The target is a Rhizobiaceae protein containing an antitoxin SocA-like Panacea domain. Its site spans a helical surface and a neighbouring strand, with hydrophobic side chains lying among acidic ones.

Target sequence: MDMSLIYAVFEAADNKIVGRIRVQKIFYLLEKLGLNGGARFSYYHYGPYSETLANELDFAQLLDNRLDEKIAETQFGASYSIFELAPSKDGTQVDFVGEIPIESAKQYVKAMKSRTSVAIELAATIHWLKHEEKVDDWKKELKKRKPAKASQENMSEALRLLDELGLDTKH

Starting minibinder, 79 residues: MITVETYYDKKKKRRKIIATKPTKEPYPIKRVLLQGPNVPVLIILKGLSKEEAAKIFDEAVEEAFKEGKLDELKPAPAN

Predicted structure:
Amino acid sequence: MDMSLIYAVFEAADNKIVGRIRVQKIFYLLEKLGLNGGARFSYYHYGPYSETLANELDFAQLLDNRLDEKIAETQFGASYSIFELAPSKDGTQVDFVGEIPIESAKQYVKAMKSRTSVAIELAATIHWLKHEEKVDDWKKELKKRKPAKASQENMSEALRLLDELGLDTKH
Amino acid sequence: MITVETYYDKKKKRRKIIATKPTKEPYPIKRVLLQGPNVPVLIILKGLSKEEAAKIFDEAVEEAFKEGKLDELKPAPAN
């Protein structure tokens, strides 16, 4: 994935994304919306995940210093990442994030960032089960894979997110 | 002040080099996975300034090159 495309996603995210899992799900869902980043996703413990994207994020932080990552801890001692993008030095604005118009990309990422990490994980997982694995009964499969996370409330929130993004999830 | 740990991760089949400077959170972190001719090398730099990180990175590459062969610095593909 091109570094300029990674930066465009972060610009649409108001230059900040909290959590490596959240970054992965945001990029996954944007690929389905027209990002055209070429990241390849596989199913892992937390749903769709791209190791190539993770490596490219790490490499971008090394090469250009515009994207930076810091580690913070929750009050329970769990570590999490904070990704921040420095503003463009010349103040340029991108018109597109891949094939997504910038204003649409901002709205998509705002919708994703407003959801809990569980909700976005489930949204990505539902989309994966329906469209990549093409399972007959995705609700049953989701509850089988994520019994603690697939509560009615969490599933409803995930489905609302998919609907808000316009990602067709025919019943 | 800066500690460096080096070991081979048998599960991931890669060498790990971890440089740590004790700092308070939130602290900067850099990770890079380098593809080598023998085994990949994962370098993790915790709490280092940009200058400190660059120096440790260069030293880690030189050490890995002496013990094995590195082709070129680039992101490793996903396994």
């Amino acid at each position: 994935m091109d570094m300029s495309l990674i930066y465009a996603v972060f610009e649409a995210a108001d230059n900040k994304i909290v959590g490596r899992i959240r970054v992965q799900k945001i990029f996954y869902l944007l690929e389905k919306l027209g990002l055209n980043g070429g990241a390849r996703f596989s199913y892992y413990h937390y749903g769709p995940y791209s190791e190539t994207l993770a490596n490219e994020l790490d490499f971008a932080q090394l090469l250009d210093n515009r994207l930076d990552e810091k580690i913070a801890e929750t009050q329970f001692g769990a570590s999490y990442s904070i990704f921040e993008l420095a503003p463009s030095k010349d103040g340029t604005q991108v018109d597109f994030v891949g094939e997504i118009p910038i204003e649409s990309a901002k709205q998509y990422v705002k919708a994703m960032k407003s959801r809990t990490s569980v909700a976005i994980e489930l949204a990505a997982t539902i989309h994966w089960l329906k469209h990549e694995e093409k399972v007959d009964d995705w609700k049953k499969e989701l509850k089988k894979r994520k019994p603690a996370k697939a509560s009615q409330e969490n599933m409803s929130e995930a489905l609302r997110l998919l609907d808000e993004l316009g990602l067709d999830t025919k019943h | 002040m800066i500690t460096v740990e080096t070991y081979y991760d048998k599960k991931k089949k890669r060498r790990k080099i971890i440089a740590t400077k004790p700092t308070k959170e939130p602290y900067p972190i850099k990770r890079v996975l380098l593809q080598g001719p023998n085994v990949p090398v994962l370098i993790i730099l915790k709490g280092l300034s940009k200058e400190e990180a660059a120096k440790i990175f260069d030293e880690a590459v030189e050490e890995a090159f002496k013990e094995g062969k590195l082709d070129e610095l680039k992101p490793a593909p996903a396994n």

All structures and binding outcomes described here were computed rather than measured. Initially, binder V32, F57 and P75 lay over target F59 and L62, while binder Y27 and I29 formed backbone hydrogen bonds with the target strand. This design was the first lead.

Trial 1 changed P to I at position 28 and F to A at position 57. Predicted binding by this variant trailed that of the current lead. Binder P28 had grazed target E69 and K70, and binder F57 had rested on target L62. The variant could not be placed reliably, perhaps because alanine removed much of that hydrophobic cover.

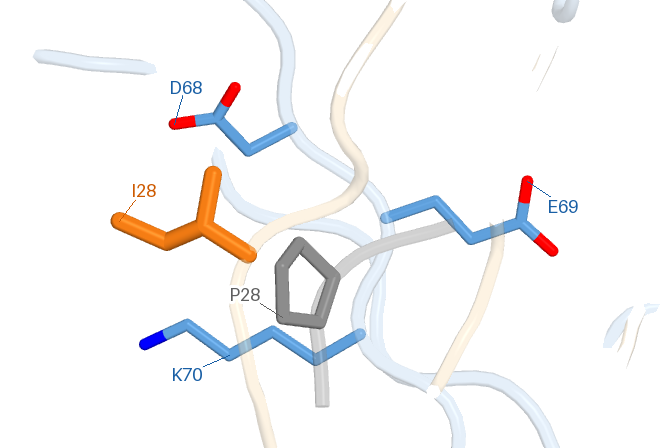
P to I at position 28, with the old side chain gray, the new one orange, and target D68, E69 and K70 blue. Here and below, any dashes link polar atoms that lie close in one sampled model; the discussion ignores those that don't recur across predictions.

Trial 2 changed K to E at position 30 and L to N at position 73. Compared with the current lead, this binder showed a loss of predicted affinity. Binder K30 had formed a salt bridge with target D68, which glutamate would probably repel, while binder L73 had brushed target F59. No dependable binding mode emerged.

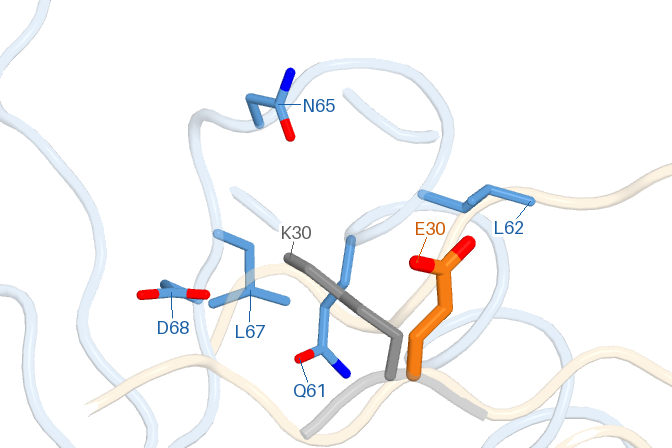
K to E at position 30, overlaid on the earlier pose near target Q61 and D68.

Trial 3 changed R to H at position 31 and N to Q at position 79. There was reason to expect weaker binding. Binder R31 had paired with target E69, a bridge that the shorter, mostly neutral histidine would struggle to keep. Binder N79 had made only glancing contact. The variant's placement was uncertain.

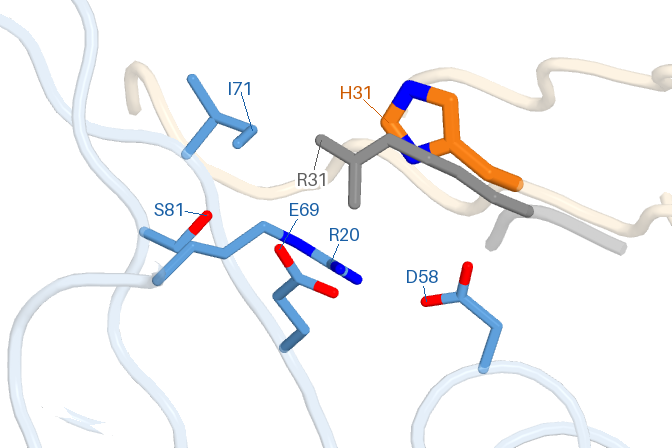
R to H at position 31, overlaid on the earlier pose near target R20, D58 and E69.

Trial 4 changed P to K at position 26 and P to I at position 75. With both in place, the binder was predicted to outbind the current lead by a wide margin. Binder P26 had touched target K70 and A72, whereas lysine lay against target I71 and formed a salt bridge with E73. Binder I75 kept proline's contact with target F59 and also reached N55 and E56.

The pose shifted too. Binder P28 settled against target E69 and I71, and binder K30 against target D58. Binder E25 and Y27 lost their hydrogen bonds to the strand, but E25 also escaped the like charge of target E73. Better charge pairing and broader packing may both have contributed, and both substitutions were carried forward.

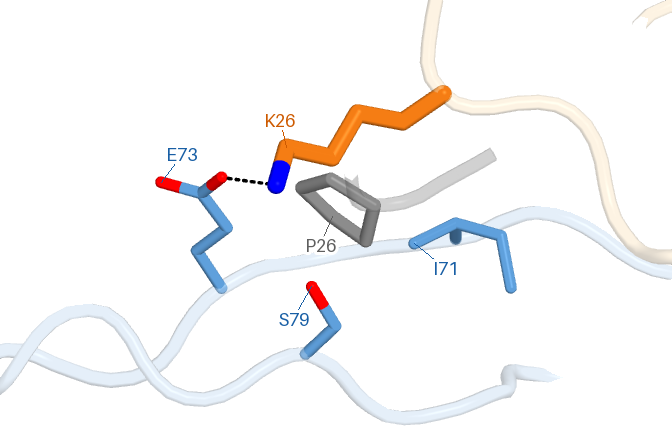
P to K at position 26 near target I71, E73 and S79, with the old binder overlaid on the new pose.

Trial 5 changed K to E at position 30 and L to E at position 73. Predicted binding afterwards was sharply reduced. In the current lead, binder K30 paired with target E69 and hydrogen-bonded to Q61, while binder L73 leaned on target F59. The variant lacked a reliable pose, and glutamate plausibly suited neither the acidic nor the aromatic neighbour.

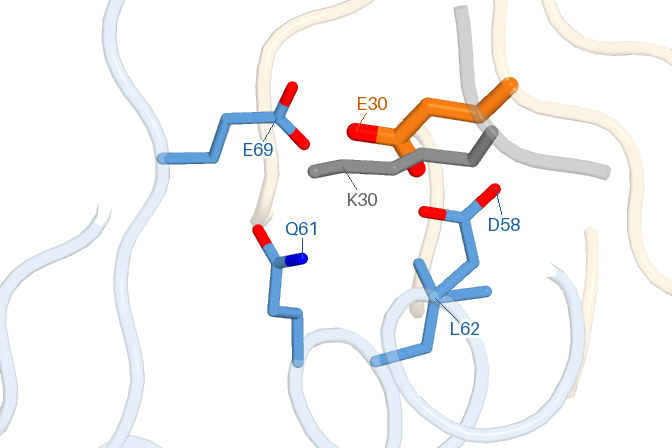
K to E at position 30, overlaid on the earlier pose near target D58, Q61 and E69.

Trial 6 changed Y to I at position 27 and F to L at position 57. The pair was predicted to make the binder far inferior to the current lead. Binder Y27 had only skimmed target I71, but binder F57 had spanned target F59 and L62. Leucine may have been too small to replace the ring, although no trustworthy complex showed this.

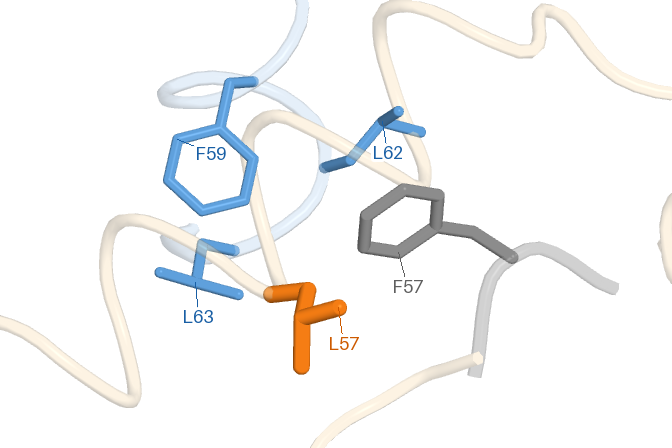
F to L at position 57, overlaid on the earlier pose near target F59, L62 and L63.

Trial 7 changed L to N at position 33 and A to L at position 78. Computed binding fell far behind that of the current lead. Binder L33 had grazed target N55, and binder A78 had brushed target E51 and T52. These slight contacts did not explain the loss, and the new pose was uncertain.

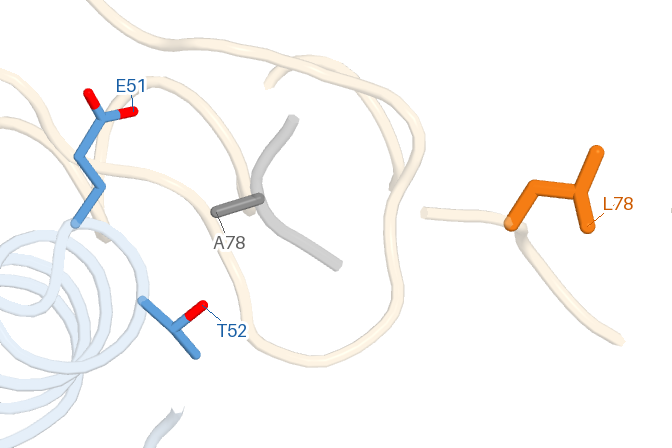
A to L at position 78, overlaid on the earlier pose near target E51 and T52.

Trial 8 changed K to F at position 26 and L to F at position 45. Relative to the current lead, the variant showed a large loss of modelled affinity. Its pose was unresolved, but phenylalanine could not preserve binder K26's salt bridge with target E73. The second ring may have crowded target L62, which binder L45 had touched.

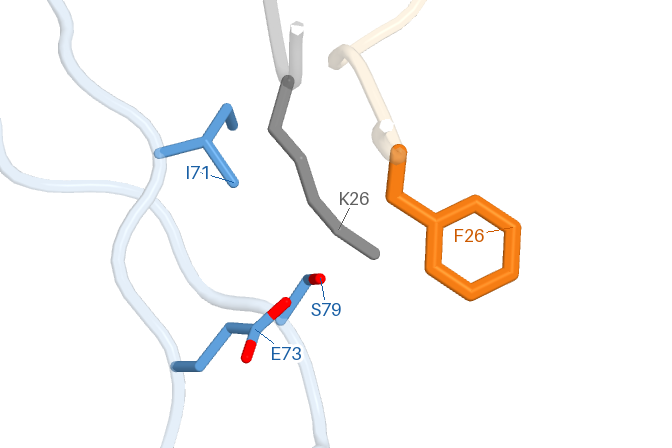
K to F at position 26, overlaid on the earlier pose near target I71 and E73.

Trial 9 changed V to H at position 32 and L to V at position 73. Much weaker binding was expected. Both original residues had pressed against target F59, and binder V32 also met target D58. A more polar side chain and a shorter one probably loosened this cluster, though no convincing pose was found.

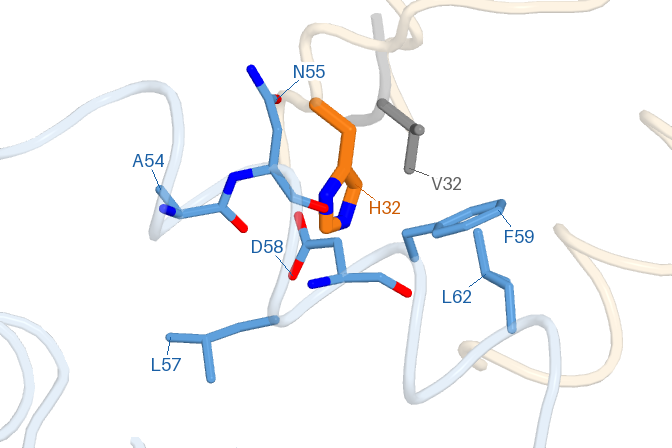
V to H at position 32, overlaid on the earlier pose near target D58, F59 and L62.

Trial 10 changed L to Q at position 33 and A to V at position 53. With these in place, the binder was predicted to underperform the current lead greatly. Binder L33 and A53 had scarcely reached target N55 and L62, respectively. With the variant's placement unclear, the contacts offered no explanation.

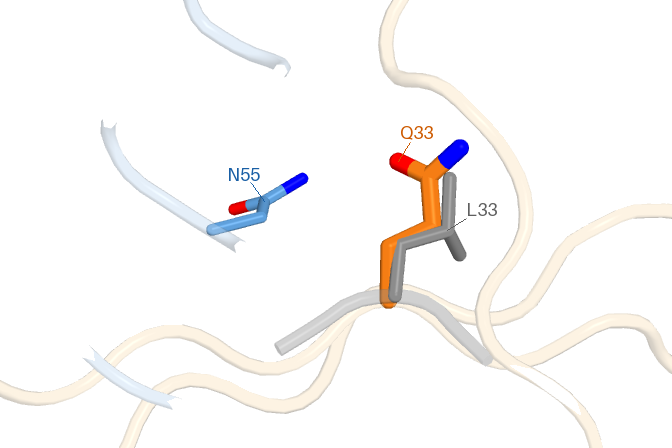
L to Q at position 33 near target N55.

Trial 11 changed L to M at position 34 and F to L at position 57. Modelled binding was greatly reduced. Binder L34 and F57 had both contacted target F59, and the variant had no dependable pose. The substitution shared with trial 6 suggested a need for the ring, although it was never tested alone.

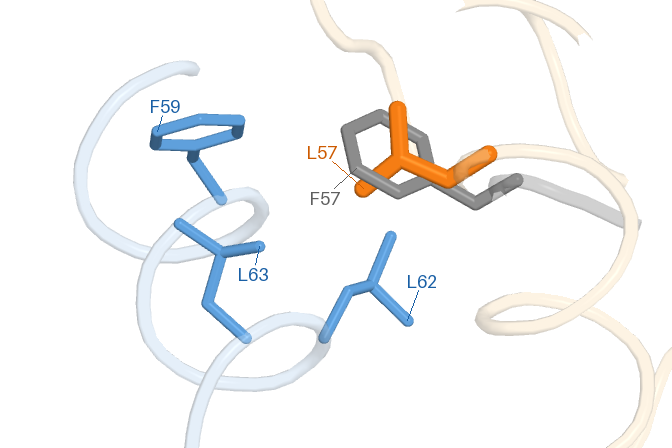
F to L at position 57 near target F59, L62 and L63.

Trial 12 changed L to F at position 45 and K to E at position 50. In predicted binding, this left the binder far inferior to the current lead. Binder K50 had bonded to the backbone of target L67 and paired with D68. Repulsion there, or added bulk beside target L62, might explain why no reliable complex emerged.

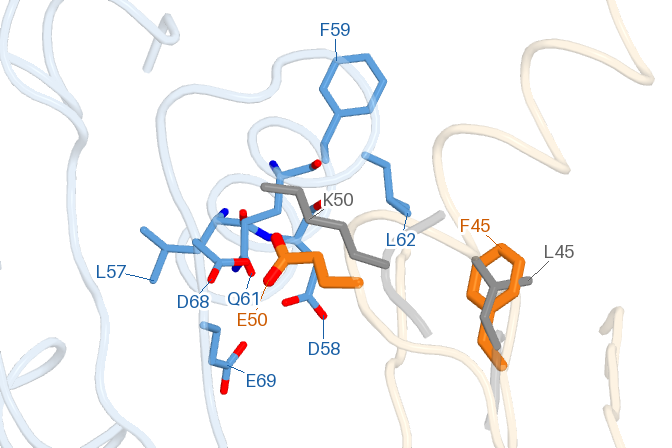
K to E at position 50 and L to F at position 45, overlaid on the earlier pose near target L62 and D68.

Trial 13 changed L to H at position 34 and F to Y at position 57. Predicted binding lagged far behind that of the current lead. Both substitutions added polar groups where the binder had covered target F59. Burying these may have been costly, but their new contacts could not be established.

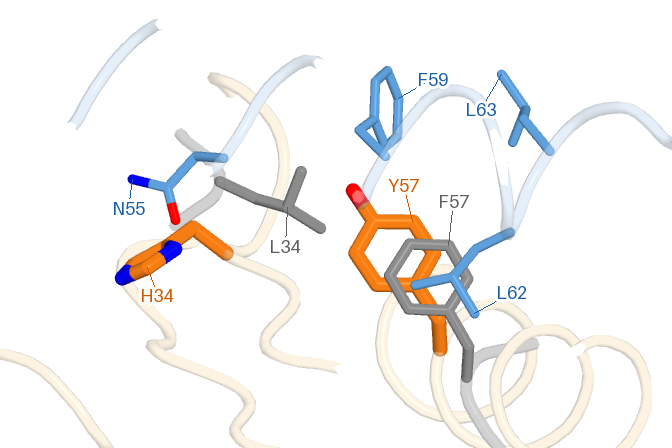
L to H at position 34 and F to Y at position 57, overlaid on the earlier pose near target F59 and L62.

Trial 14 changed K to H at position 30 and F to I at position 57. Against the current lead, the binder showed a steep drop in computed affinity. Its pose was doubtful. Histidine probably forfeited the salt bridge to target E69, and isoleucine may have covered target F59 and L62 less well.

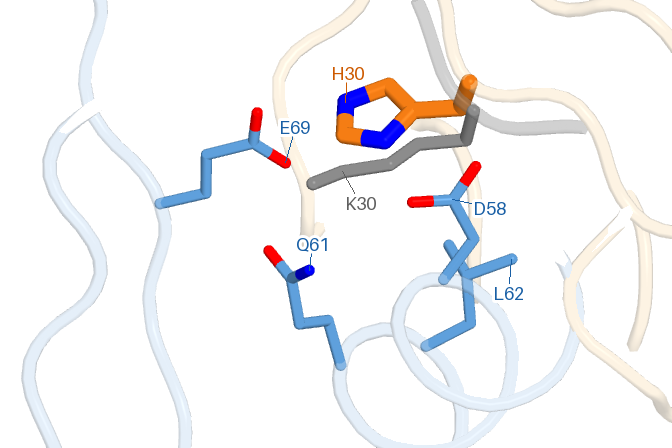
K to H at position 30, overlaid on the earlier pose near target D58, Q61 and E69.

Trial 15 changed K to E at position 10 and A to F at position 54. There was reason to expect stronger binding. Binder A54 had hardly reached target L62, whereas phenylalanine rested against it. Position 10 made no steady target contact either way, so the ring was the likelier contributor, though neither substitution was isolated. Binder K50 lost its hydrogen bond to target L67. Both substitutions were carried forward.

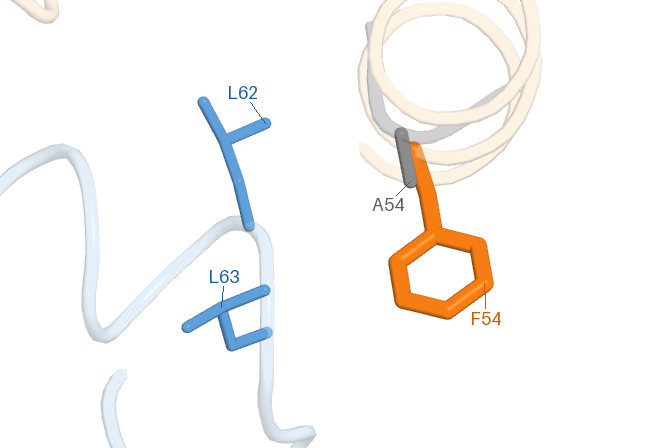
A to F at position 54 near target L62 and L63.

Trial 16 changed P to I at position 28 and K to V at position 30. With both present, the binder was predicted to fall far short of the current lead. Binder P28 had lain against target E69 and I71, and valine could not reproduce lysine's bonds to target Q61 and E69. Either change might account for the lack of a credible pose.

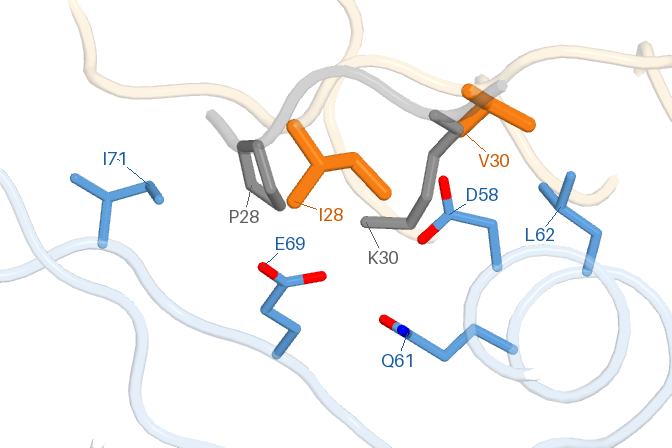
K to V at position 30 and P to I at position 28, overlaid on the earlier pose near target Q61, E69 and I71.

The best design came from trial 15 and was predicted to bind far better than the start. It carried four new residues: E10, K26, F54 and I75.

Final sequence: MITVETYYDEKKKRRKIIATKPTKEKYPIKRVLLQGPNVPVLIILKGLSKEEAFKIFDEAVEEAFKEGKLDELKIAPAN

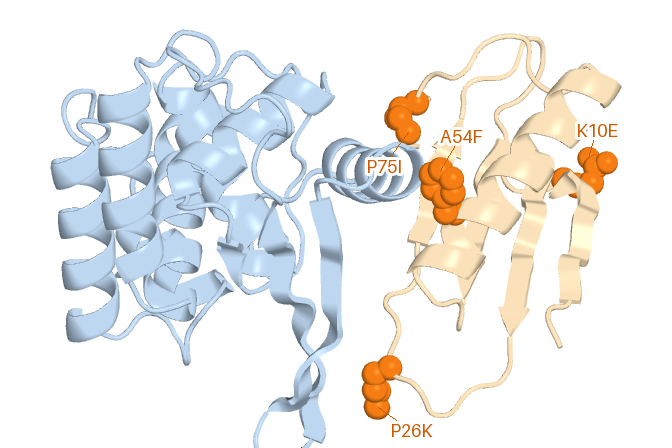
The final complex, with the target pale blue, the binder pale orange, and side chains that differ from the start as orange spheres.

For this target, the predictions favored hydrophobic cover over F59 and L62. Aliphatic binder residues V32, L34, L73 and I75 surrounded the former, L45 and aromatic F54 met the latter, and F57 spanned both. They also favored positive charges along the target's acidic strand, with binder K26, K30 and K50 pairing with target E73, E69 and D68, respectively. Because substitutions came in pairs, individual preferences remained inferences, but the predictions argued against removing or reversing those charges, adding polar groups around target F59, or replacing binder F57.